Fitting a nanobody to a surface of mixed chemistry

A site that mixes hydrophobic side chains with carboxylates and amides makes two demands of a binder. The nonpolar surface must be covered closely, and any polar group that loses its water in the process needs a new partner. Here the site belongs to a sugar ABC transporter ATP-binding protein, possibly just one domain of it, and the binder is a nanobody.

Target sequence: MSKSLKDLIASDIDLVFMQLEDFGEVHKIEGKSITIIIDNDTLVTMKNGNILGVAESDTLIFARTEDLEGEKAPGSALNVDGRECTVDSWAENLGITQIALHHTRMV

Starting nanobody sequence: EVQLQASGGGFVQPGGSLRLSCAASGSTSIFFLTGWFRQAPGKEREFVSAITAGSRTISYYADSVKGRFTISRDNSKNTVYLQMNSLRAEDTATYYCAPAFFISGEFLFDYWGQGTQVTVSS

All structures and outcomes below come from computation, and none has been measured. Residues are numbered sequentially along each chain, without an antibody numbering scheme. Replacements are always in the nanobody, whose binding loops are CDR1, CDR2 and CDR3. Each variant is made from, and compared with, the best design so far, called the working design.

The first variant combines Phe32Arg in CDR1 with Ser104Asn in CDR3. The starting nanobody cannot be placed reliably on the target, so the old contacts are unknown. The pair is expected to strengthen the complex. Arg32 forms a salt bridge with target Asp39, hydrogen-bonds to target Gln19 and lies against target Phe23, while Asn104 hydrogen-bonds to target Gln98. These directional interactions probably help fix one orientation, though their shares cannot be separated. Both replacements enter the working design.

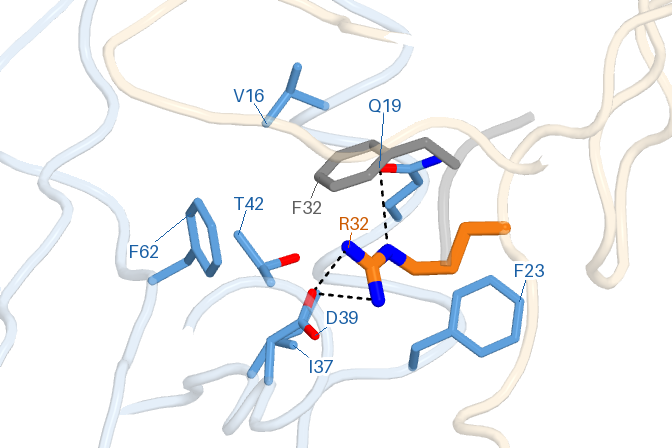
Phe32Arg among target Gln19, Phe23 and Asp39, with the old side chain gray, the new one orange and target residues blue. Each close-up shows one of several predicted models, with close polar atoms joined by dashes; the discussion ignores those that don't recur across predictions.

Arg32His and Phe102Met alter that arginine and a CDR3 ring resting on target Val16 and Phe62. Grafting them onto the working design greatly loosens its predicted grip, and no dependable binding arrangement emerges. Histidine is shorter than arginine and mostly neutral, while methionine trades a rigid ring for a flexible chain. Either could remove an anchor.

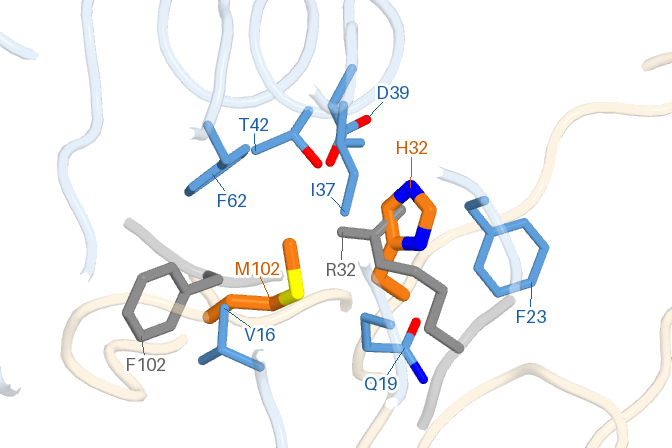
Arg32His and Phe102Met with target Val16, Gln19, Asp39 and Phe62.

The next variant carries Thr28His, Phe102Ile and Phe109Ile. Thr28 grazes target Asp41, Phe102 covers target Val16 and Phe62, and Phe109 meets target Leu5. This form is predicted to perform far worse than the working design, and its position on the target is uncertain. Both isoleucines remain hydrophobic, so ring shape may matter, although His28 could also be responsible.

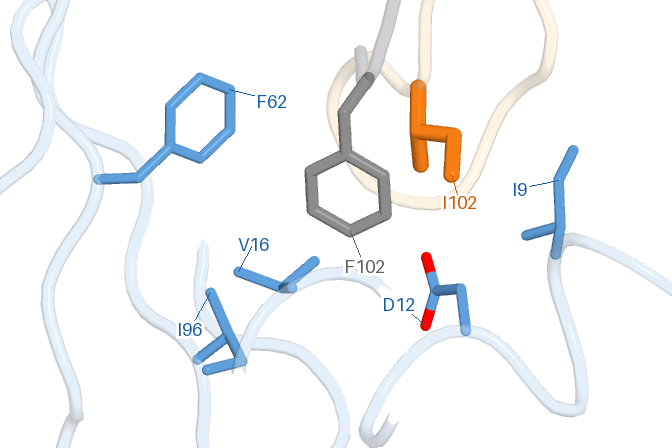
Phe102Ile with target Val16, Phe62 and Ile96.

Ser29Asp, Thr52Ala and Ala53Gly span CDR1 and CDR2. Ser29 lightly touches target Asp41, Thr52 rests on target Leu15, and Ala53 brushes target Asp22 and Phe23. The model indicates a weaker interface. Ala52 keeps its contact, but Asp29 now sits near target Asp39 and Asp41. Repulsion among carboxylates is a likely cost, and Gly53 may add unwanted flexibility.

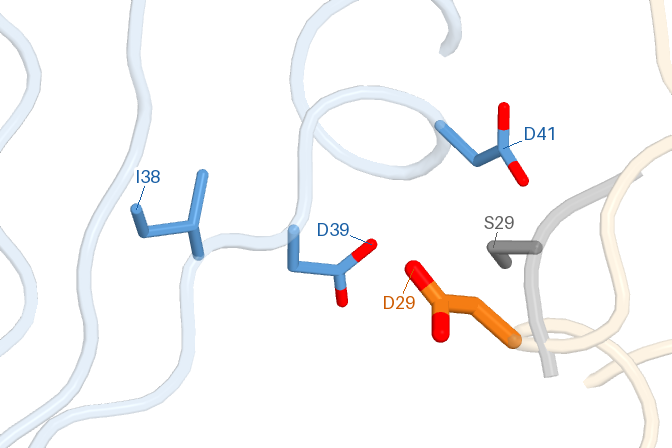
Ser29Asp beside target Ile38, Asp39 and Asp41.

Thr28Asn, Ala53Val and Leu108Ser involve peripheral residues: Thr28 skims target Asp41, Ala53 skims target Asp22 and Phe23, and Leu108 has no steady partner. With these replacements, contact with the target should weaken. Asn28 hydrogen-bonds to target Asp41 and the nanobody's Ile30 gains contacts, but the whole binder shifts. Arg32 loses its salt bridge, and Phe47 parts from target Leu8. The new bonds apparently do not repay these losses.

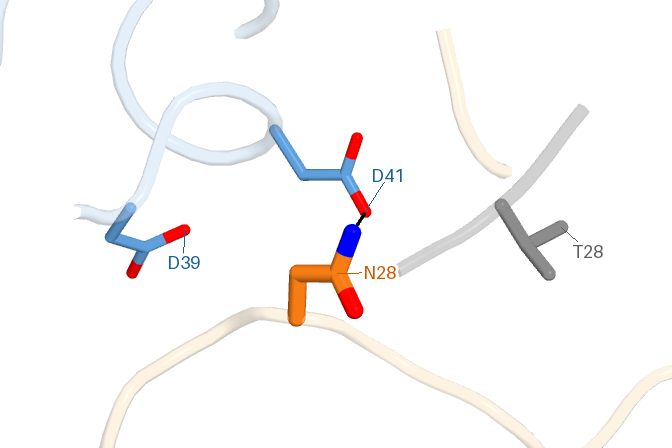
Thr28Asn near target Asp39 and Asp41, with the old binder laid onto the new pose.

Phe102Leu and Phe109Ile exchange the rings lying on target Val16 and Phe62 and on target Leu5, respectively. The prediction is that binding falls sharply, with no trustworthy placement of the nanobody. Branched aliphatic chains may fit poorly where flat rings did. Since Phe109Ile also accompanies Phe102Ile, neither variant tells the two positions apart.

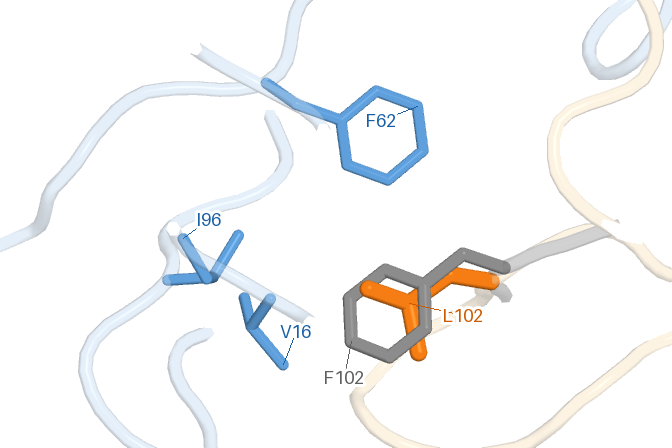
Phe102Leu with target Val16, Phe62 and Ile96.

Phe101His and Phe102Tyr change adjacent CDR3 rings. Phe101 lies on target Asp41, Thr42 and Thr45, and Phe102 on target Val16 and Phe62. The pair is expected to make the complex stronger. His101 stays against both threonines, and Tyr102 keeps the same hydrophobic partners. The contacts alone do not explain the gain, though histidine plausibly suits a polar patch better than phenylalanine does. Both replacements are carried forward.

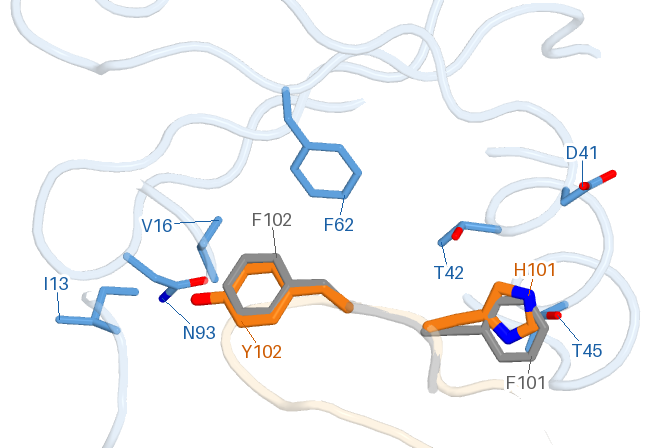
Phe101His and Phe102Tyr with target Val16, Thr42, Thr45 and Phe62.

Gly54Leu and Asp110Thr affect two marginal contacts, that of Gly54 with target Asp22 and Phe23 and that of Asp110 with target Thr45. Adding them loosens the modelled grip. Leu54 settles on target Met18 and Gln19, and Thr110 on target Thr45. However, Thr52 leaves target Leu15, and Arg56 loses its salt bridge to target Glu21. The bulk of leucine may displace its CDR2 neighbours, so added packing must be weighed against what it disturbs.

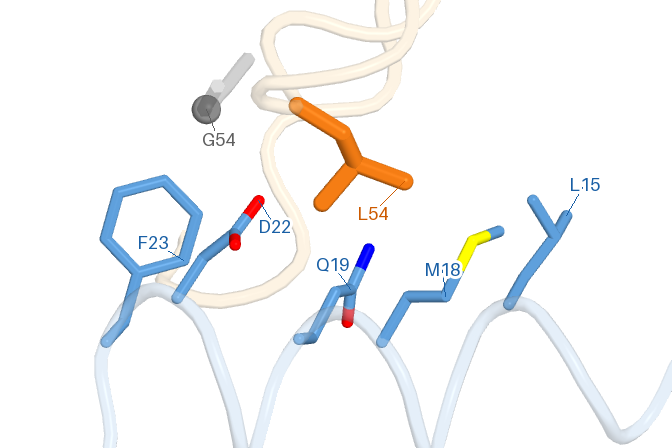
Gly54Leu with target Leu15, Met18, Gln19 and Asp22.

Arg32Tyr is paired with Gly105Glu. Arg32 bonds to target Asp39 and Gln19 and lies along target Phe23 and Ile37, while Gly105 just reaches target Asn93. This form is computed to perform much worse than the working design. Tyr32 retains only packing against target Gln19. Glu105 and Tyr102 gain contact with target Asn93, but Asn104 loses its hydrogen bonds to target Gln98. The missing salt bridge and the rearranged CDR3 may both contribute.

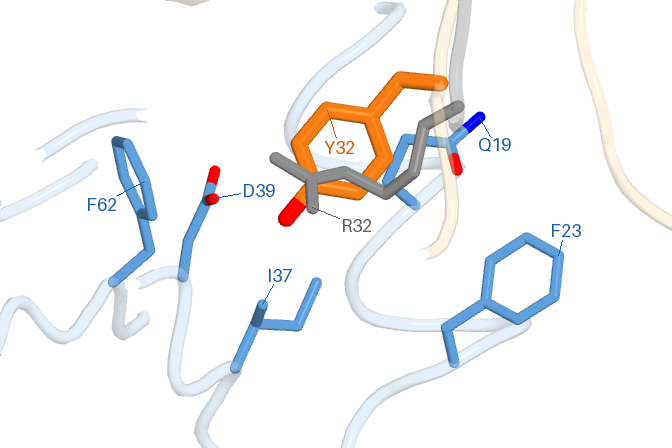
Arg32Tyr with target Gln19, Phe23, Ile37 and Asp39.

In the variant with Arg56Leu and Leu108Ser, the old arginine lies on target Met18 and pairs with target Glu21, and the old leucine grazes target Thr45. The model reports a much weaker interface and cannot settle on an orientation. Losing the CDR2 charge pair is a plausible cause, but Leu108Ser appears in an earlier unfavorable variant too and cannot be assumed harmless.

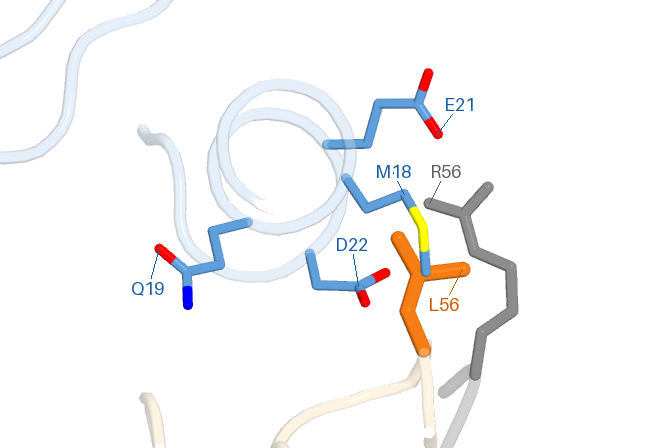
Arg56Leu near target Met18 and Glu21, with the variant laid onto the earlier design's pose.

Tyr102Pro, Ile103Val and Asn104Ser rewrite the middle of CDR3. Tyr102 covers target Val16 and Phe62, Ile103 meets target Thr42, Thr45 and Met46, and Asn104 bonds to target Gln98. When all three are applied, modelled contact weakens greatly, leaving no reliable complex to inspect. Proline removes the aromatic ring and restricts the backbone while both following residues shorten, so the loop probably loses shape as well as reach.

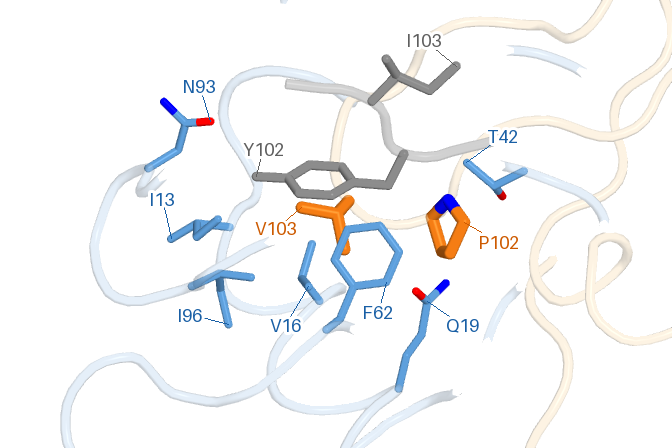
Tyr102Pro and Ile103Val near target Val16, Thr42 and Phe62, with the variant laid onto the earlier design's pose.

Another variant joins Ile103Val to Phe107Leu and Asp110Pro. Ile103 sits on target Thr42, Thr45 and Met46, Phe107 on target Ile9, Leu15 and Val16, and Asp110 at the edge of target Thr45. Predicted binding is about level. Leu107 reaches target Leu5, Lys6, Ile9 and Phe17, and Pro110 rests on target Thr45, but Val103 keeps only target Met46 and Arg56 loses its salt bridge. Gains and losses seem to cancel, and the working design stays as it is.

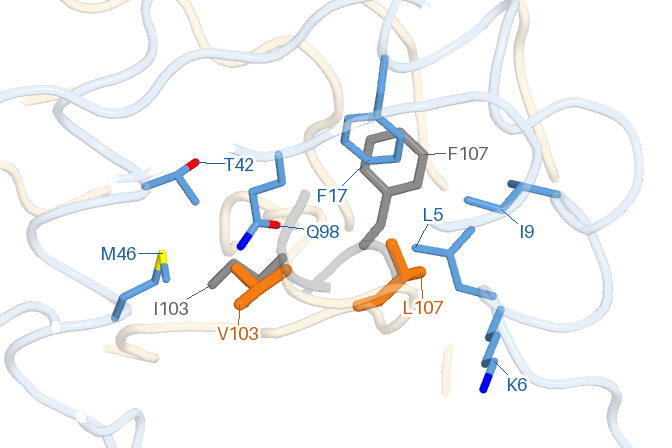
Phe107Leu and Ile103Val with target Leu5, Ile9, Phe17 and Met46.

Arg32Lys, Ile58Pro and Phe107Gly touch all three loops. Arg32 pairs with target Asp39, Ile58 contacts target Met18, and Phe107 covers target Ile9, Leu15 and Val16. The set is expected to weaken the complex severely, and no credible placement results. Lysine keeps the charge but lacks arginine's flat hydrogen-bonding group. Glycine removes a hydrophobic side chain and proline may distort CDR2, so lysine cannot be judged separately.

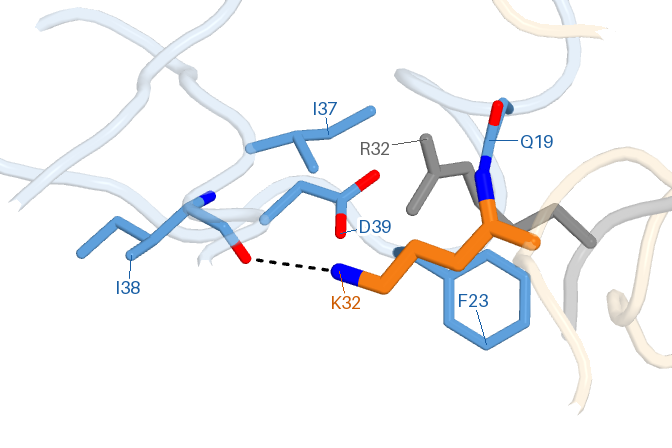
Arg32Lys with target Gln19, Phe23 and Asp39.

Ser55Ala and Tyr102Asp replace a serine hydrogen-bonded to target Asp22 and the ring on target Val16 and Phe62. Introducing them loosens the predicted grip drastically, and the binding geometry becomes uncertain. A carboxylate is probably costly to bury against these nonpolar residues, and alanine has no hydroxyl to offer the target's aspartate.

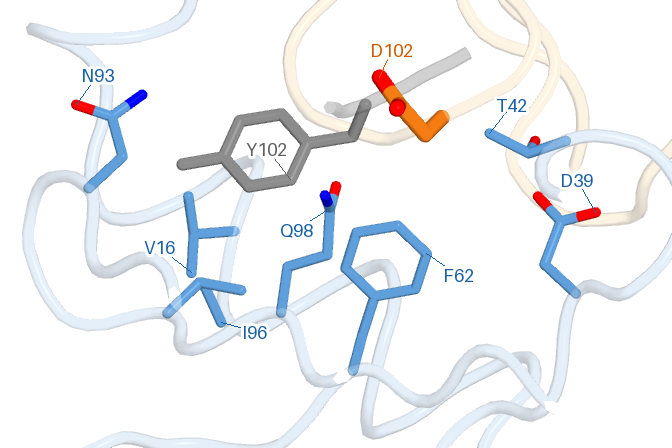
Tyr102Asp with target Val16, Asp39, Phe62 and Ile96.

Ile58Thr and Ile103Leu exchange two isoleucines, the first on target Met18 and the second on target Thr42, Thr45 and Met46. This form is predicted to perform worse than the working design. Thr58 has no lasting contact, and Leu103 no longer reaches target Thr45. Both positions give up some packing, which likely accounts for the decline.

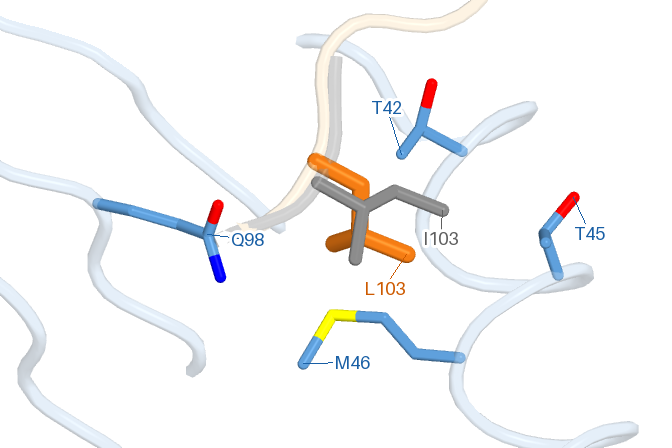
Ile103Leu with target Thr42, Thr45 and Met46.

Phe107Leu and Asp110Pro return, now with Tyr111Lys. Phe107 lies on target Ile9, Leu15 and Val16, Asp110 brushes target Thr45, and Tyr111 has no steady contact. The model indicates a far stronger interface. Leu107 again fits among target Leu5, Lys6, Ile9 and Phe17, while Pro110 only grazes the target and Lys111 finds no stable partner there. Elsewhere, Glu1 engages target Val44 and Asn48 and Phe31 meets target Asp41, although CDR2 gives up some packing.

This variant differs from the earlier one containing Leu107 and Pro110 in keeping Ile103 and gaining Lys111. Either difference could explain the better result, the isoleucine through fuller packing or the lysine through an indirect effect on loop shape. All three replacements join the working design.

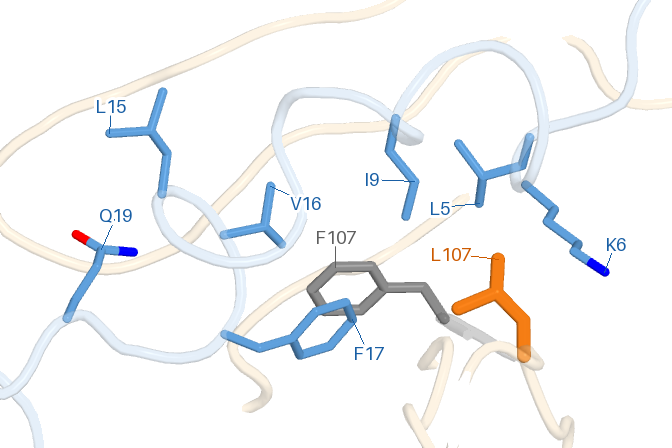
Phe107Leu with target Leu5, Lys6, Ile9, Leu15, Val16 and Phe17.

Arg32Phe is combined with His101Ile. Arg32 now pairs with target Asp39, bonds to the backbone of target Phe17 and lies among target Phe17, Phe23 and Phe62. His101 hydrogen-bonds to target Thr42 and Thr45. Predicted binding drops steeply. Phe32 only skims target Val16 and Gln19, Ile101 keeps just packing on target Thr45, and Glu1 and Phe31 lose their recent gains. Nonpolar side chains appear unable to substitute for the polar bonds at one or both positions.

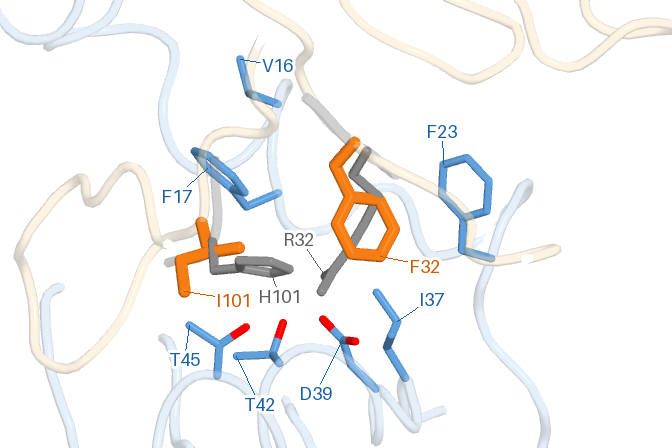
Arg32Phe and His101Ile with target Phe17, Asp39, Thr42 and Thr45.

Arg32Tyr, Ile58Val and Leu107Ile alter the same arginine, an isoleucine now on target Leu15, and the leucine among target Leu5, Lys6, Ile9 and Phe17. With these applied, contact with the target should weaken greatly. Tyr32 hydrogen-bonds to target Asp39 but cannot form a salt bridge. Val58 keeps its partner, Ile107 trades target Leu5 and Lys6 for target Ile13, and Glu1 and Phe31 again lose contacts. A neutral hydrogen bond may be a poor exchange for arginine's network, though the altered branching at 107 could also matter.

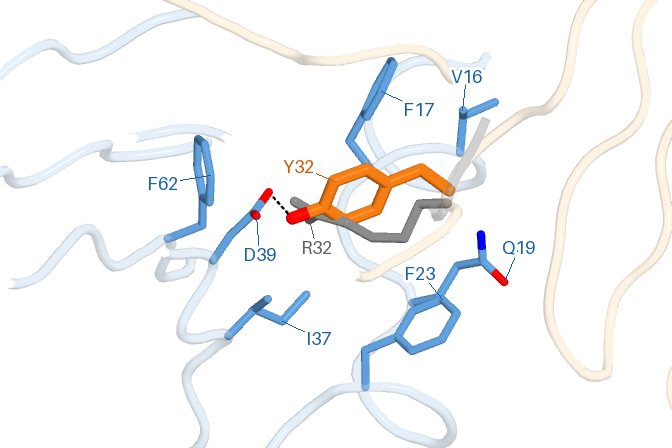
Arg32Tyr with target Phe17, Gln19, Phe23 and Asp39.

The best design overall therefore carries Phe32Arg, Phe101His, Phe102Tyr, Ser104Asn, Phe107Leu, Asp110Pro and Tyr111Lys. It is predicted to bind far better than the starting nanobody, with a confidently modelled interface.

Final nanobody sequence: EVQLQASGGGFVQPGGSLRLSCAASGSTSIFRLTGWFRQAPGKEREFVSAITAGSRTISYYADSVKGRFTISRDNSKNTVYLQMNSLRAEDTATYYCAPAHYINGELLFPKWGQGTQVTVSS

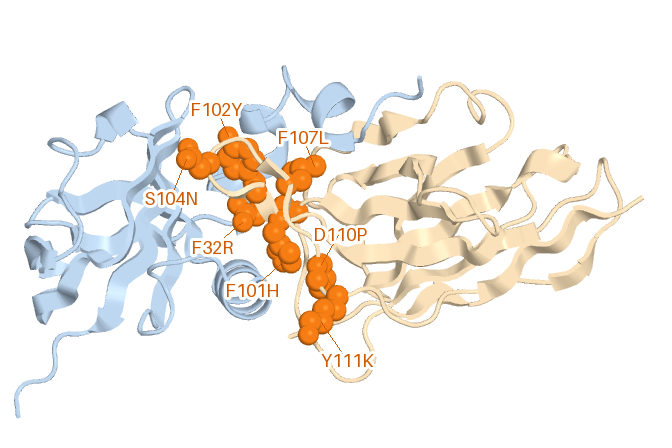
The whole final complex, with the target pale blue, the binder pale orange and side chains that differ from the start as orange spheres.

For this target, the predictions favor arginine at binder position 32, where one side chain can lie among the target's phenylalanines and pair with its Asp39. In CDR3 they favor a polar ring at 101 for target Thr42 and Thr45, an aromatic ring at 102 against target Phe62, isoleucine at 103 for target Thr42 and Met46, and asparagine at 104 beside target Gln98. Leucine at 107 suits the patch around target Leu5, Ile9 and Phe17 when accompanied by Ile103, Pro110 and Lys111. In CDR2, Ser55 supplies a hydroxyl for target Asp22, and Ile58 adds hydrophobic cover.

The predictions disfavor every variant that replaces Arg32 or removes the aromatic ring at 102. They also argue against an acid at 29 near the target's aspartates, bulk at 54, and new peripheral contacts that displace established ones. Because the replacements come in groups, these preferences are best supported as combinations that cover the nonpolar surface while giving nearby polar groups a partner.